The target is a membrane protein from Erwinia tracheiphila, possibly just one domain of it.

Target sequence: MDVPVLSAGIITDGPTISEHDGQQRASTLLVNQQEKAVDVNYRFYWYDGKGLEILPFEQPRAVSVPPHGKVEISSQTGNLTASKVPLYLYL

Starting nanobody, numbered sequentially along its chain: QVQLQESGGGLVQPGGSLRLSCAASGSISSAAALGWYRQPPGKQREWVATIFSSGRTYYADSVKGRFAISRDNAKNTVYLQMNDLKPEDTAVYYCNAFGKGRESWGQGTQVTVSS

Predicted starting complex, target first:
Amino acid sequence: MDVPVLSAGIITDGPTISEHDGQQRASTLLVNQQEKAVDVNYRFYWYDGKGLEILPFEQPRAVSVPPHGKVEISSQTGNLTASKVPLYLYL
Amino acid sequence: QVQLQESGGGLVQPGGSLRLSCAASGSISSAAALGWYRQPPGKQREWVATIFSSGRTYYADSVKGRFAISRDNAKNTVYLQMNDLKPEDTAVYYCNAFGKGRESWGQGTQVTVSS
């Protein structure tokens, strides 16, 4: 997790991966501990077992987490060779 | 959707300890986050601690090193161990669960720290 994101009051777990209907889904919960909304940019990176990033590449996305609020973010891939999905968060 | 019930609150002297329990009516194993919040007299509810499904924990600065959150999935229970209690810890303590887009709150248990 980016240190400025944590200092802004956002806490999270690492993404979890599940499989359904021929797709892999990664998701995590963002929890805002501040009394004001925090806008967070995020990008999931999907890698196969050889360490190669899986196409198509994701674009960065943004979400606003309400004061004391919780928001789930997620990503999916149809490529069943995916083995790692790090998540990058930044302000 | 789970229903949450806190217990273990009470009156305690400064420096004392209490352990709060939060019993859930359903499985907490699918919850993404479990936590404790508190509402001091005359103040807004504030965050205390969170435990994620991975077991990762986070604490408010005011309680760090004194409080410990834990969970027992087999018993569907979340705990808050509170040590070295101070008068400013006086509040109603609420259990919270979030999972599958839904949030649940308990009814609260009173903790009073007074000599």
């Amino acid at each position: 997790m980016d240190v400025p994101v944590l200092s802004a009051g956002i806490i999270t777990d690492g993404p979890t991966i599940s499989e359904h209907d021929g797709q892999q889904r990664a998701s995590t919960l963002l929890v805002n501990q501040q009394e004001k909304a925090v806008d967070v940019n995020y990008r999931f990176y999907w890698y196969d077992g050889k360490g190669l990033e899986i196409l198509p590449f994701e674009q960065p996305r943004a979400v606003s987490v309400p004061p004391h609020g919780k928001v789930e973010i997620s990503s999916q891939t149809g490529n069943l060779t995916a083995s790692k999905v790090p998540l990058y968060l930044y302000l | 959707q789970v229903q949450l019930q806190e217990s273990g609150g009470g009156l305690v002297q400064p420096g004392g300890s209490l352990r709060l329990s939060c019993a859930a009516s359903g499985s907490i194993s699918s919850a993404a986050a479990l936590g404790w919040y508190r509402q001091p007299p005359g103040k807004q509810r504030e965050w205390v601690a969170t435990i994620f499904s991975s077991g990762r924990t986070y604490y408010a600065d005011s309680v760090k090193g004194r409080f410990a959150i834990s969970r027992d999935n087999a018993k569907n229970t979340v705990y808050l161990q509170m040590n070295d209690l101070k008068p400013e810890d006086t509040a109603v303590y609420y259990c919270n669960a979030f999972g599958k887009g839904r949030e649940s709150w308990g009814q609260g248990t009173q903790v009073t720290v007074s000599s």

All structures and binding effects described here were computed, not measured.

## Variant 1: S54Y and R56L

Both mutations lay in the binder's CDR2, where S54 hydrogen-bonded to target D13 through backbone and side chain, and R56 formed a salt bridge with it. The pair was expected to weaken binding, so the starting design remained the incumbent. Y54 rested against target D13 and T16, and L56 against D13. Nonpolar contact was probably a poor substitute for polar partners around a carboxylate.

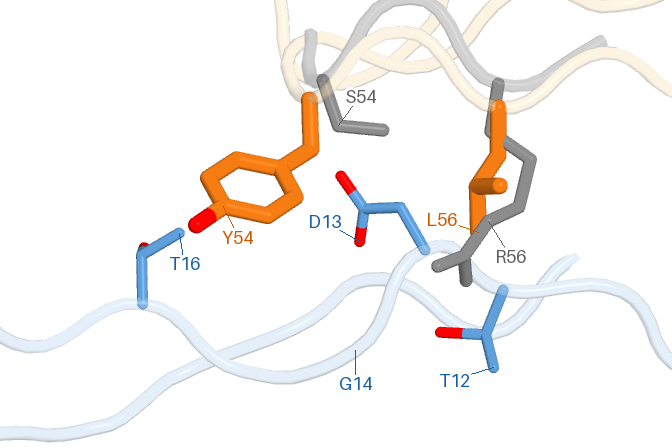
S54Y and R56L near target D13 and T16, with old side chains gray, new ones orange and target residues blue. In every panel, a dashed line is a polar contact in that particular model; some don't hold up in repeat predictions, and the text doesn't count them.

## Variant 2: F52S and F98L

F52 in CDR2 lay against target I11, T12, D13 and V31, while F98 in CDR3 touched target L29 and K70. In the prediction, replacing both seemed to hurt binding badly. No reliable pose emerged. Losing two aromatic rings plausibly removed too much packing, though their shares could not be separated.

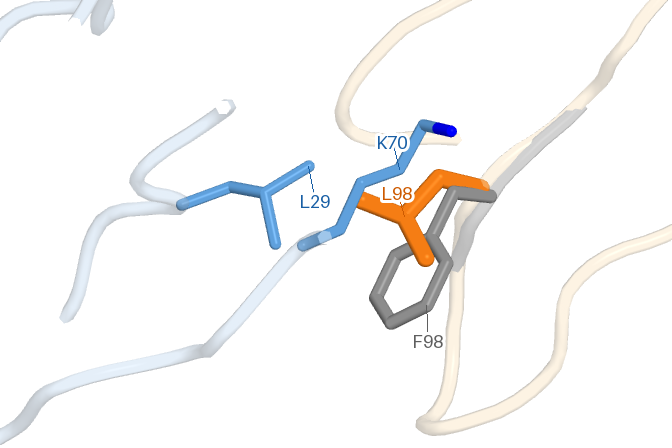
F98L overlaid on the incumbent's pose, beside target L29 and K70.

## Variant 3: Y58I

Y58 in CDR2 packed against target I11 and hydrogen-bonded to the backbone of T12. With isoleucine there, predicted binding was greatly diminished. The complex could not be modelled with confidence, suggesting that a shorter, branched hydrophobe could not replace the flat ring.

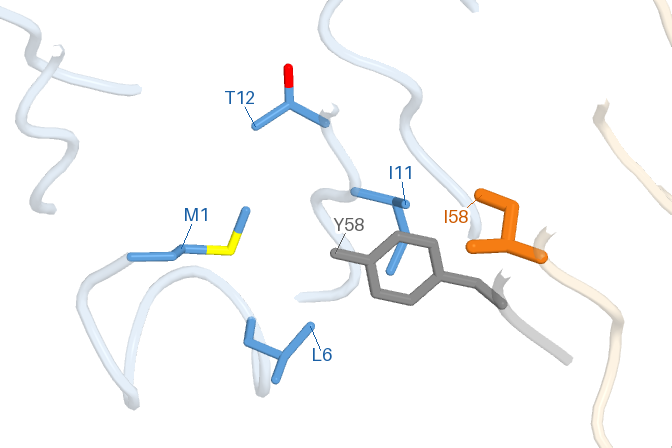
Y58I beside target I11 and T12.

## Variant 4: S53G and F98Y

S53 in CDR2 hydrogen-bonded to target D13, and F98 lay on target L29 and K70. This variant was predicted to bind more strongly than the incumbent and replaced it, carrying both mutations forward.

G53 bonded to D13 through its backbone, while Y98 kept L29 and added packing and a hydrogen bond with target E72. Framework residues E46 and W47 gained contact with target H68, while binder A32 and T50 lost theirs with L29 and I11. The new hydroxyl may have helped by reaching a carboxylate, but neither mutation was tested alone.

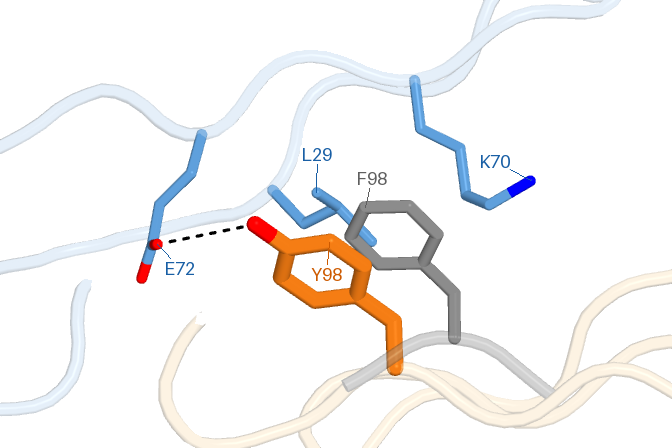
F98Y among target L29, K70 and E72.

## Variant 5: F52S and R56Y

These mutations replaced the CDR2 ring covering target I11 through D13 and V31, and the arginine paired with D13. Together they were expected to weaken binding severely. No dependable pose remained. The added tyrosine evidently did not compensate for the lost ring and charge.

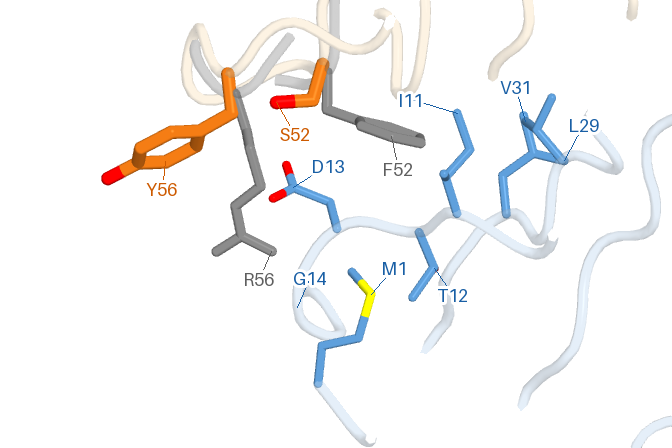
F52S and R56Y overlaid on the incumbent's pose, near target I11, D13 and V31.

## Variant 6: Y58N and E103P

In the incumbent, Y58 touched only target I11, and E103 in CDR3 packed against target K70 and formed a salt bridge with it. The modelled pair seemed very damaging to binding. Its placement was uncertain. Asparagine offers little nonpolar surface, and proline is uncharged and constrains the backbone, so either could have contributed.

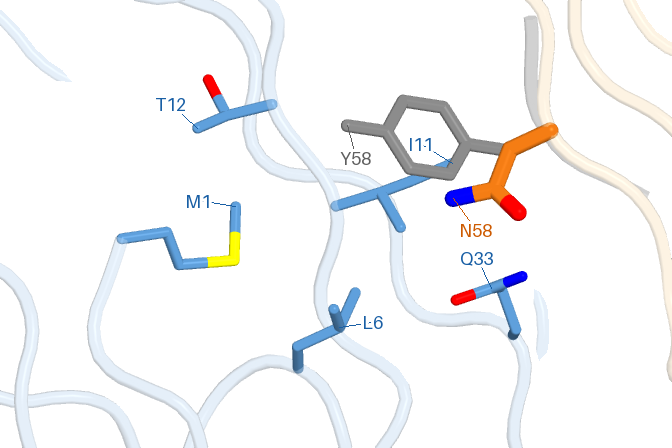
Y58N near target I11 and T12.

## Variant 7: F52N

This time F52, with its contacts to target I11, T12, D13 and V31, was changed alone. Computed binding was sharply diminished. No convincing pose was found, suggesting that a small polar amide could not cover this partly hydrophobic patch.

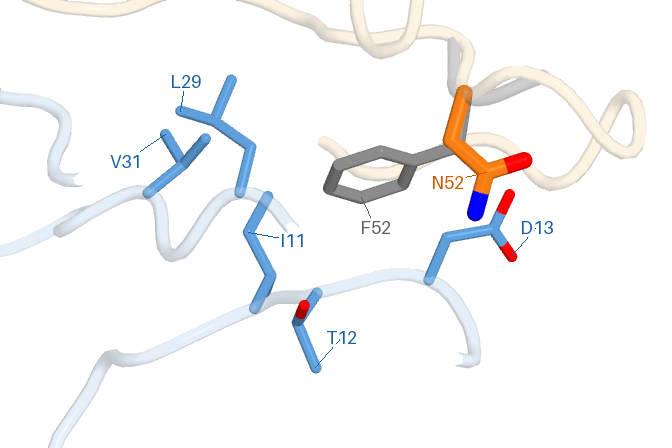
F52N overlaid on the incumbent's pose, near target I11, T12, D13 and V31.

## Variant 8: G53D

G53 in CDR2 made a backbone hydrogen bond to target D13. In the G53D variant, predicted binding was weaker than in the incumbent. D53 hardly contacted D13, probably because two neighboring carboxylates repel.

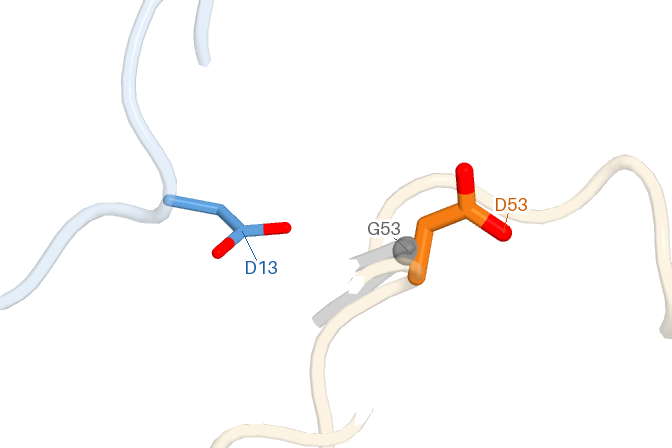
G53D next to target D13.

## Variant 9: F52Y and Y98T

F52 covered the patch around target I11 and V31, while Y98 touched target L29 and hydrogen-bonded to E72. The two mutations were expected to weaken binding.

Y52 kept T12 and D13 but left I11 and V31, reaching L29 and hydrogen-bonding to its backbone. T98 touched only L29. Despite some gains elsewhere, binder G53 and S54 lost their backbone bonds to D13, and framework Y37 lost its bond to target K70. An aromatic at 52 may have preserved docking, with the rearrangement or the loss of E72 exacting a cost.

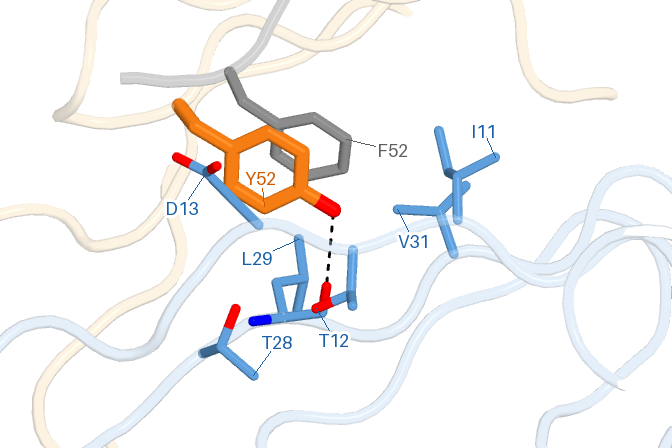
F52Y among target I11, D13, L29 and V31.

## Variant 10: F52L and G53R

F52 packed against target I11 through D13 and V31, and its neighbor G53 bonded to D13. Changing both seemed, by computation, to hurt binding greatly. The model gave no trustworthy pose. Although arginine complements aspartate in charge, its bulk may not have fitted, or leucine may have been inadequate in place of the ring.

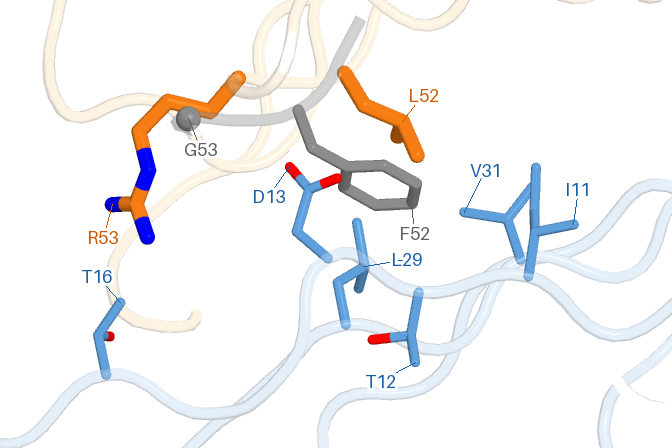
F52L and G53R near target I11, D13 and V31.

## Variant 11: Y98Q

Y98 in CDR3 rested on target L29 and E72, hydrogen-bonding to the latter. With glutamine, predicted binding was diminished. Q98 touched L29 and K70, and the backbone of binder G101 picked up E72, but Y37 lost its bond to K70. A flexible amide apparently could not match tyrosine's combination of ring and hydroxyl.

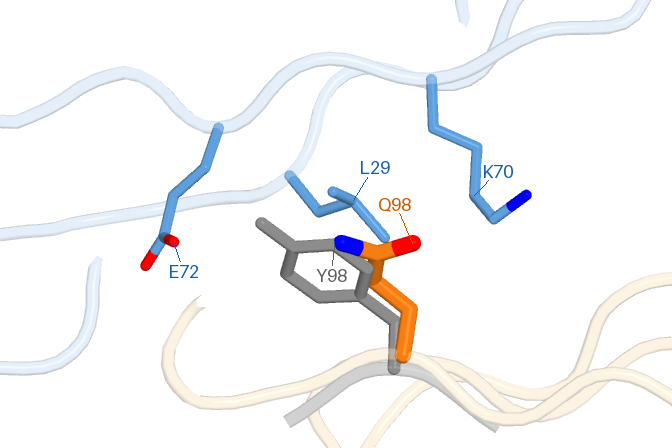
Y98Q beside target L29, K70 and E72.

## Variant 12: S54Y and E103W

S54 hydrogen-bonded to target D13, and E103 paired with target K70. This variant's computed binding was far weaker than the incumbent's. It had no credible pose, perhaps because bulky aromatics disrupted polar anchors in both CDR2 and CDR3 at once.

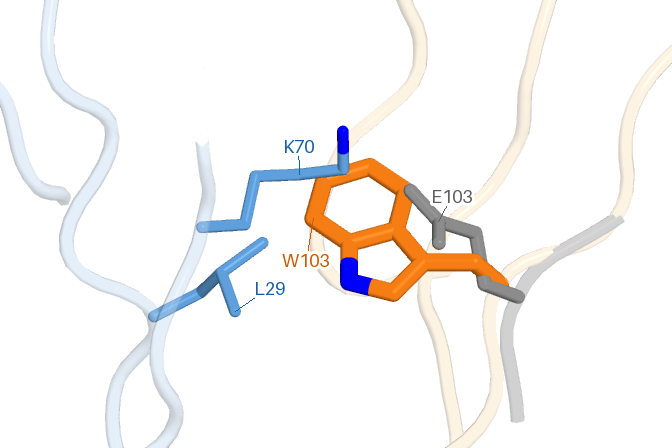
E103W overlaid on the incumbent's pose, near target L29 and K70.

## Variant 13: F52I

Isoleucine kept position 52 hydrophobic where phenylalanine had met target I11, T12, D13 and V31. F52I was expected to weaken binding drastically. Docking became uncertain, as with asparagine, which suggested that the ring's size and flat shape mattered beyond hydrophobicity.

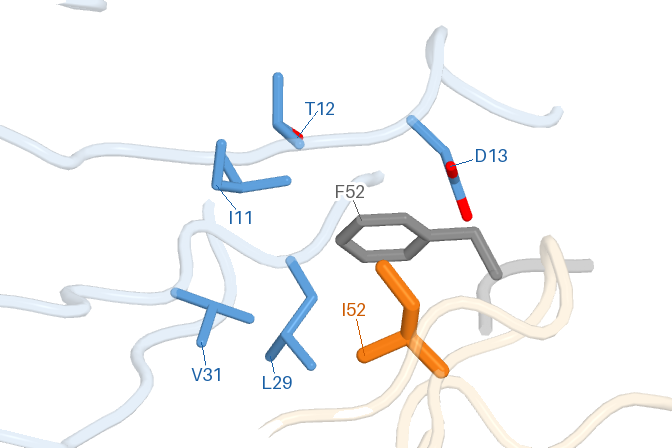
F52I near target I11, T12, D13 and V31.

## Variant 14: S54N and N96Y

S54 bonded to target D13, whereas N96 in CDR3 only grazed target K70. The pair seemed to hurt predicted binding severely. The nanobody adopted a different pose, with N54 making no stable contact and Y96 touching target I11 and Q33 and hydrogen-bonding to Q33. The larger ring may not have fitted the original arrangement, although the change at 54 could also have been responsible.

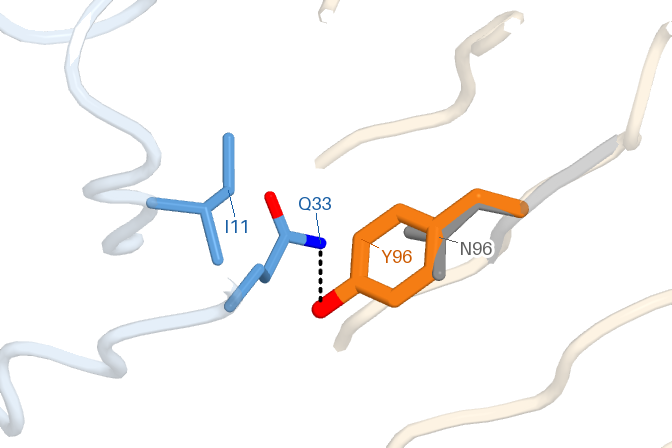
N96Y near target I11 and Q33, with the old binder overlaid on the new pose.

## Variant 15: K100G

K100 in CDR3 had no persistent contact with the target. With glycine, computed binding was essentially preserved, and the incumbent stayed. G100 made no lasting contact either, so this side chain probably contributed little to the interface.

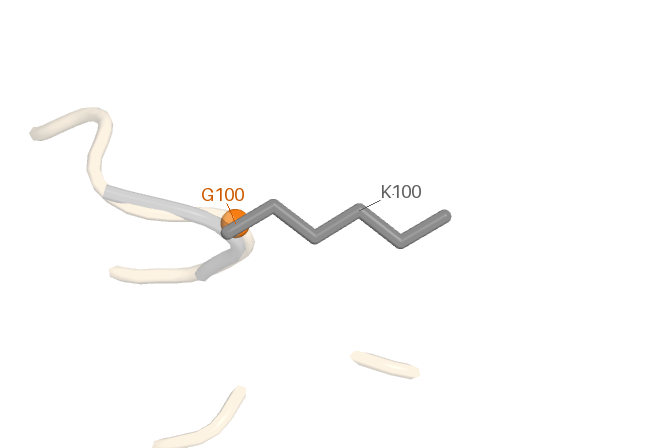
K100G, with no target residue close enough to be drawn.

## Variant 16: Y98P

Proline replaced the CDR3 tyrosine that touched target L29 and bonded to E72. Modelled binding was weaker than in the incumbent. The pose shifted, putting P98 against target V31 and G69. Binder Y37 exchanged K70 for target Q33, E46 left H68, and W47 left I11 while gaining a bond to Q33. Losing the ring and restricting the backbone probably both played a part.

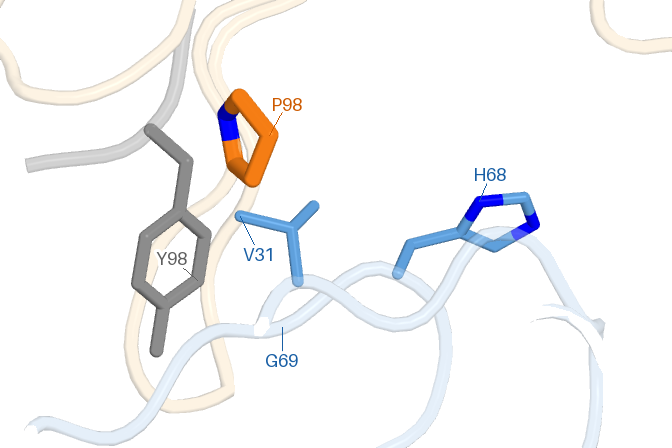
Y98P near target V31, H68 and G69, with the old binder overlaid on the new pose.

## Variant 17: E103D

E103 both packed against target K70 and formed a salt bridge with it. Shortening it to aspartate was expected to improve binding, and this variant became the incumbent. D103 kept the salt bridge without the packing, and Y37 lost its hydrogen bond to K70. The contacts did not explain the gain, though a shorter acid might pay less for being held still.

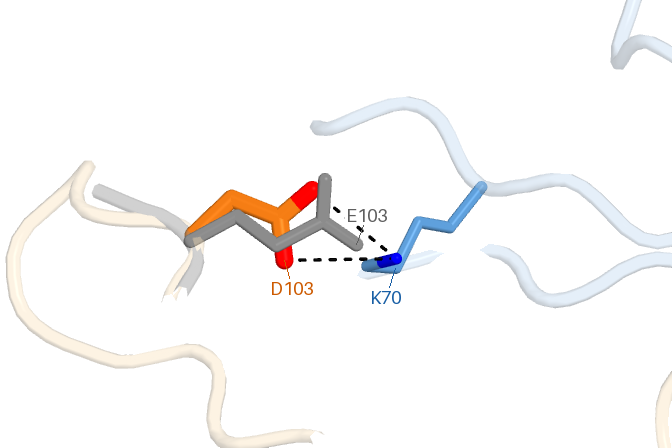
E103D beside target K70.

## Variant 18: Y58F

Y58 still lay against target I11. Removing its hydroxyl seemed neutral for predicted binding, and the mutation was not kept. F58 retained the I11 contact. Together with the earlier isoleucine result, this pointed to the aromatic ring as the important feature.

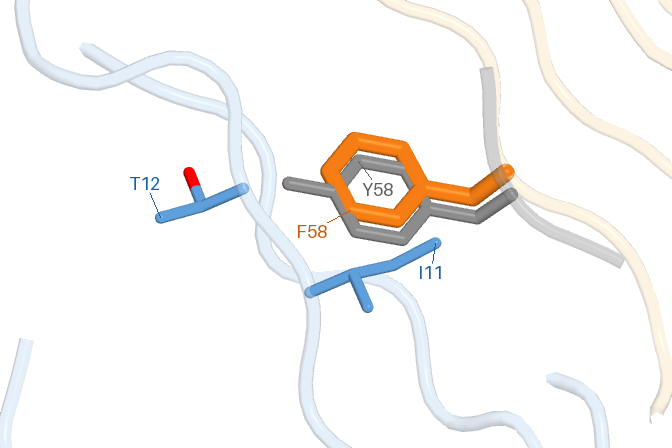
Y58F beside target I11 and T12.

## Variant 19: G53S and Y98F

These mutations restored two starting residues while keeping D103. G53 had bonded to target D13, and Y98 had touched target L29, K70 and E72, hydrogen-bonding to E72. Predicted binding was diminished, so the incumbent stayed. S53 still bonded to D13, and F98 kept the packing but not the E72 hydrogen bond. That again suggested a useful hydroxyl, without excluding a contribution from glycine.

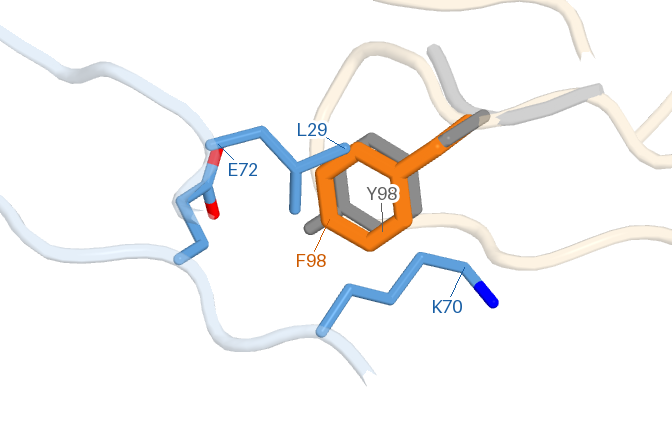
Y98F among target L29, K70 and E72.

## What the predictions favor

The best design was variant 17, carrying S53G, F98Y and E103D. It was predicted to bind far better than the starting nanobody, with moderate confidence in its modelled interface.

Final sequence: QVQLQESGGGLVQPGGSLRLSCAASGSISSAAALGWYRQPPGKQREWVATIFGSGRTYYADSVKGRFAISRDNAKNTVYLQMNDLKPEDTAVYYCNAYGKGRDSWGQGTQVTVSS

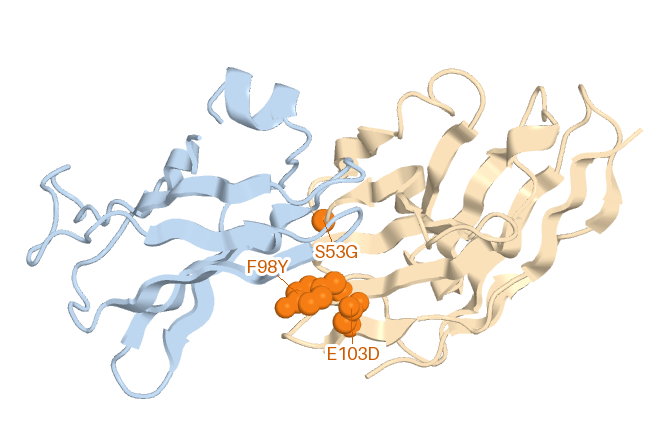
The final complex, with the target pale blue, the binder pale orange and side chains that differ from the start as orange spheres.

Around target I11 and V31, the predictions favored aromatic rings from CDR2: phenylalanine at 52, and tyrosine or phenylalanine at 58. Beside them, target D13 was best served by G53, S54 and R56, which supplied hydrogen bonds and a positive charge.

On the target's strands, they favored tyrosine at binder position 98, covering L29 and K70 while bonding to E72, and an acid at 103, preferably aspartate, paired with K70. Framework W47 added packing against target I11, Q33 and H68. Binder E46 also touched H68 but sat near the like-charged target E35, a possible liability left untested. Position 100 tolerated losing its side chain.

The predictions argued against nonaromatic residues at 52, 58 or 98, and against an acid at 53 beside target D13. Bulky replacements at 53, 54, 56, 96 or 103 also fared poorly, though these were tested only alongside other mutations.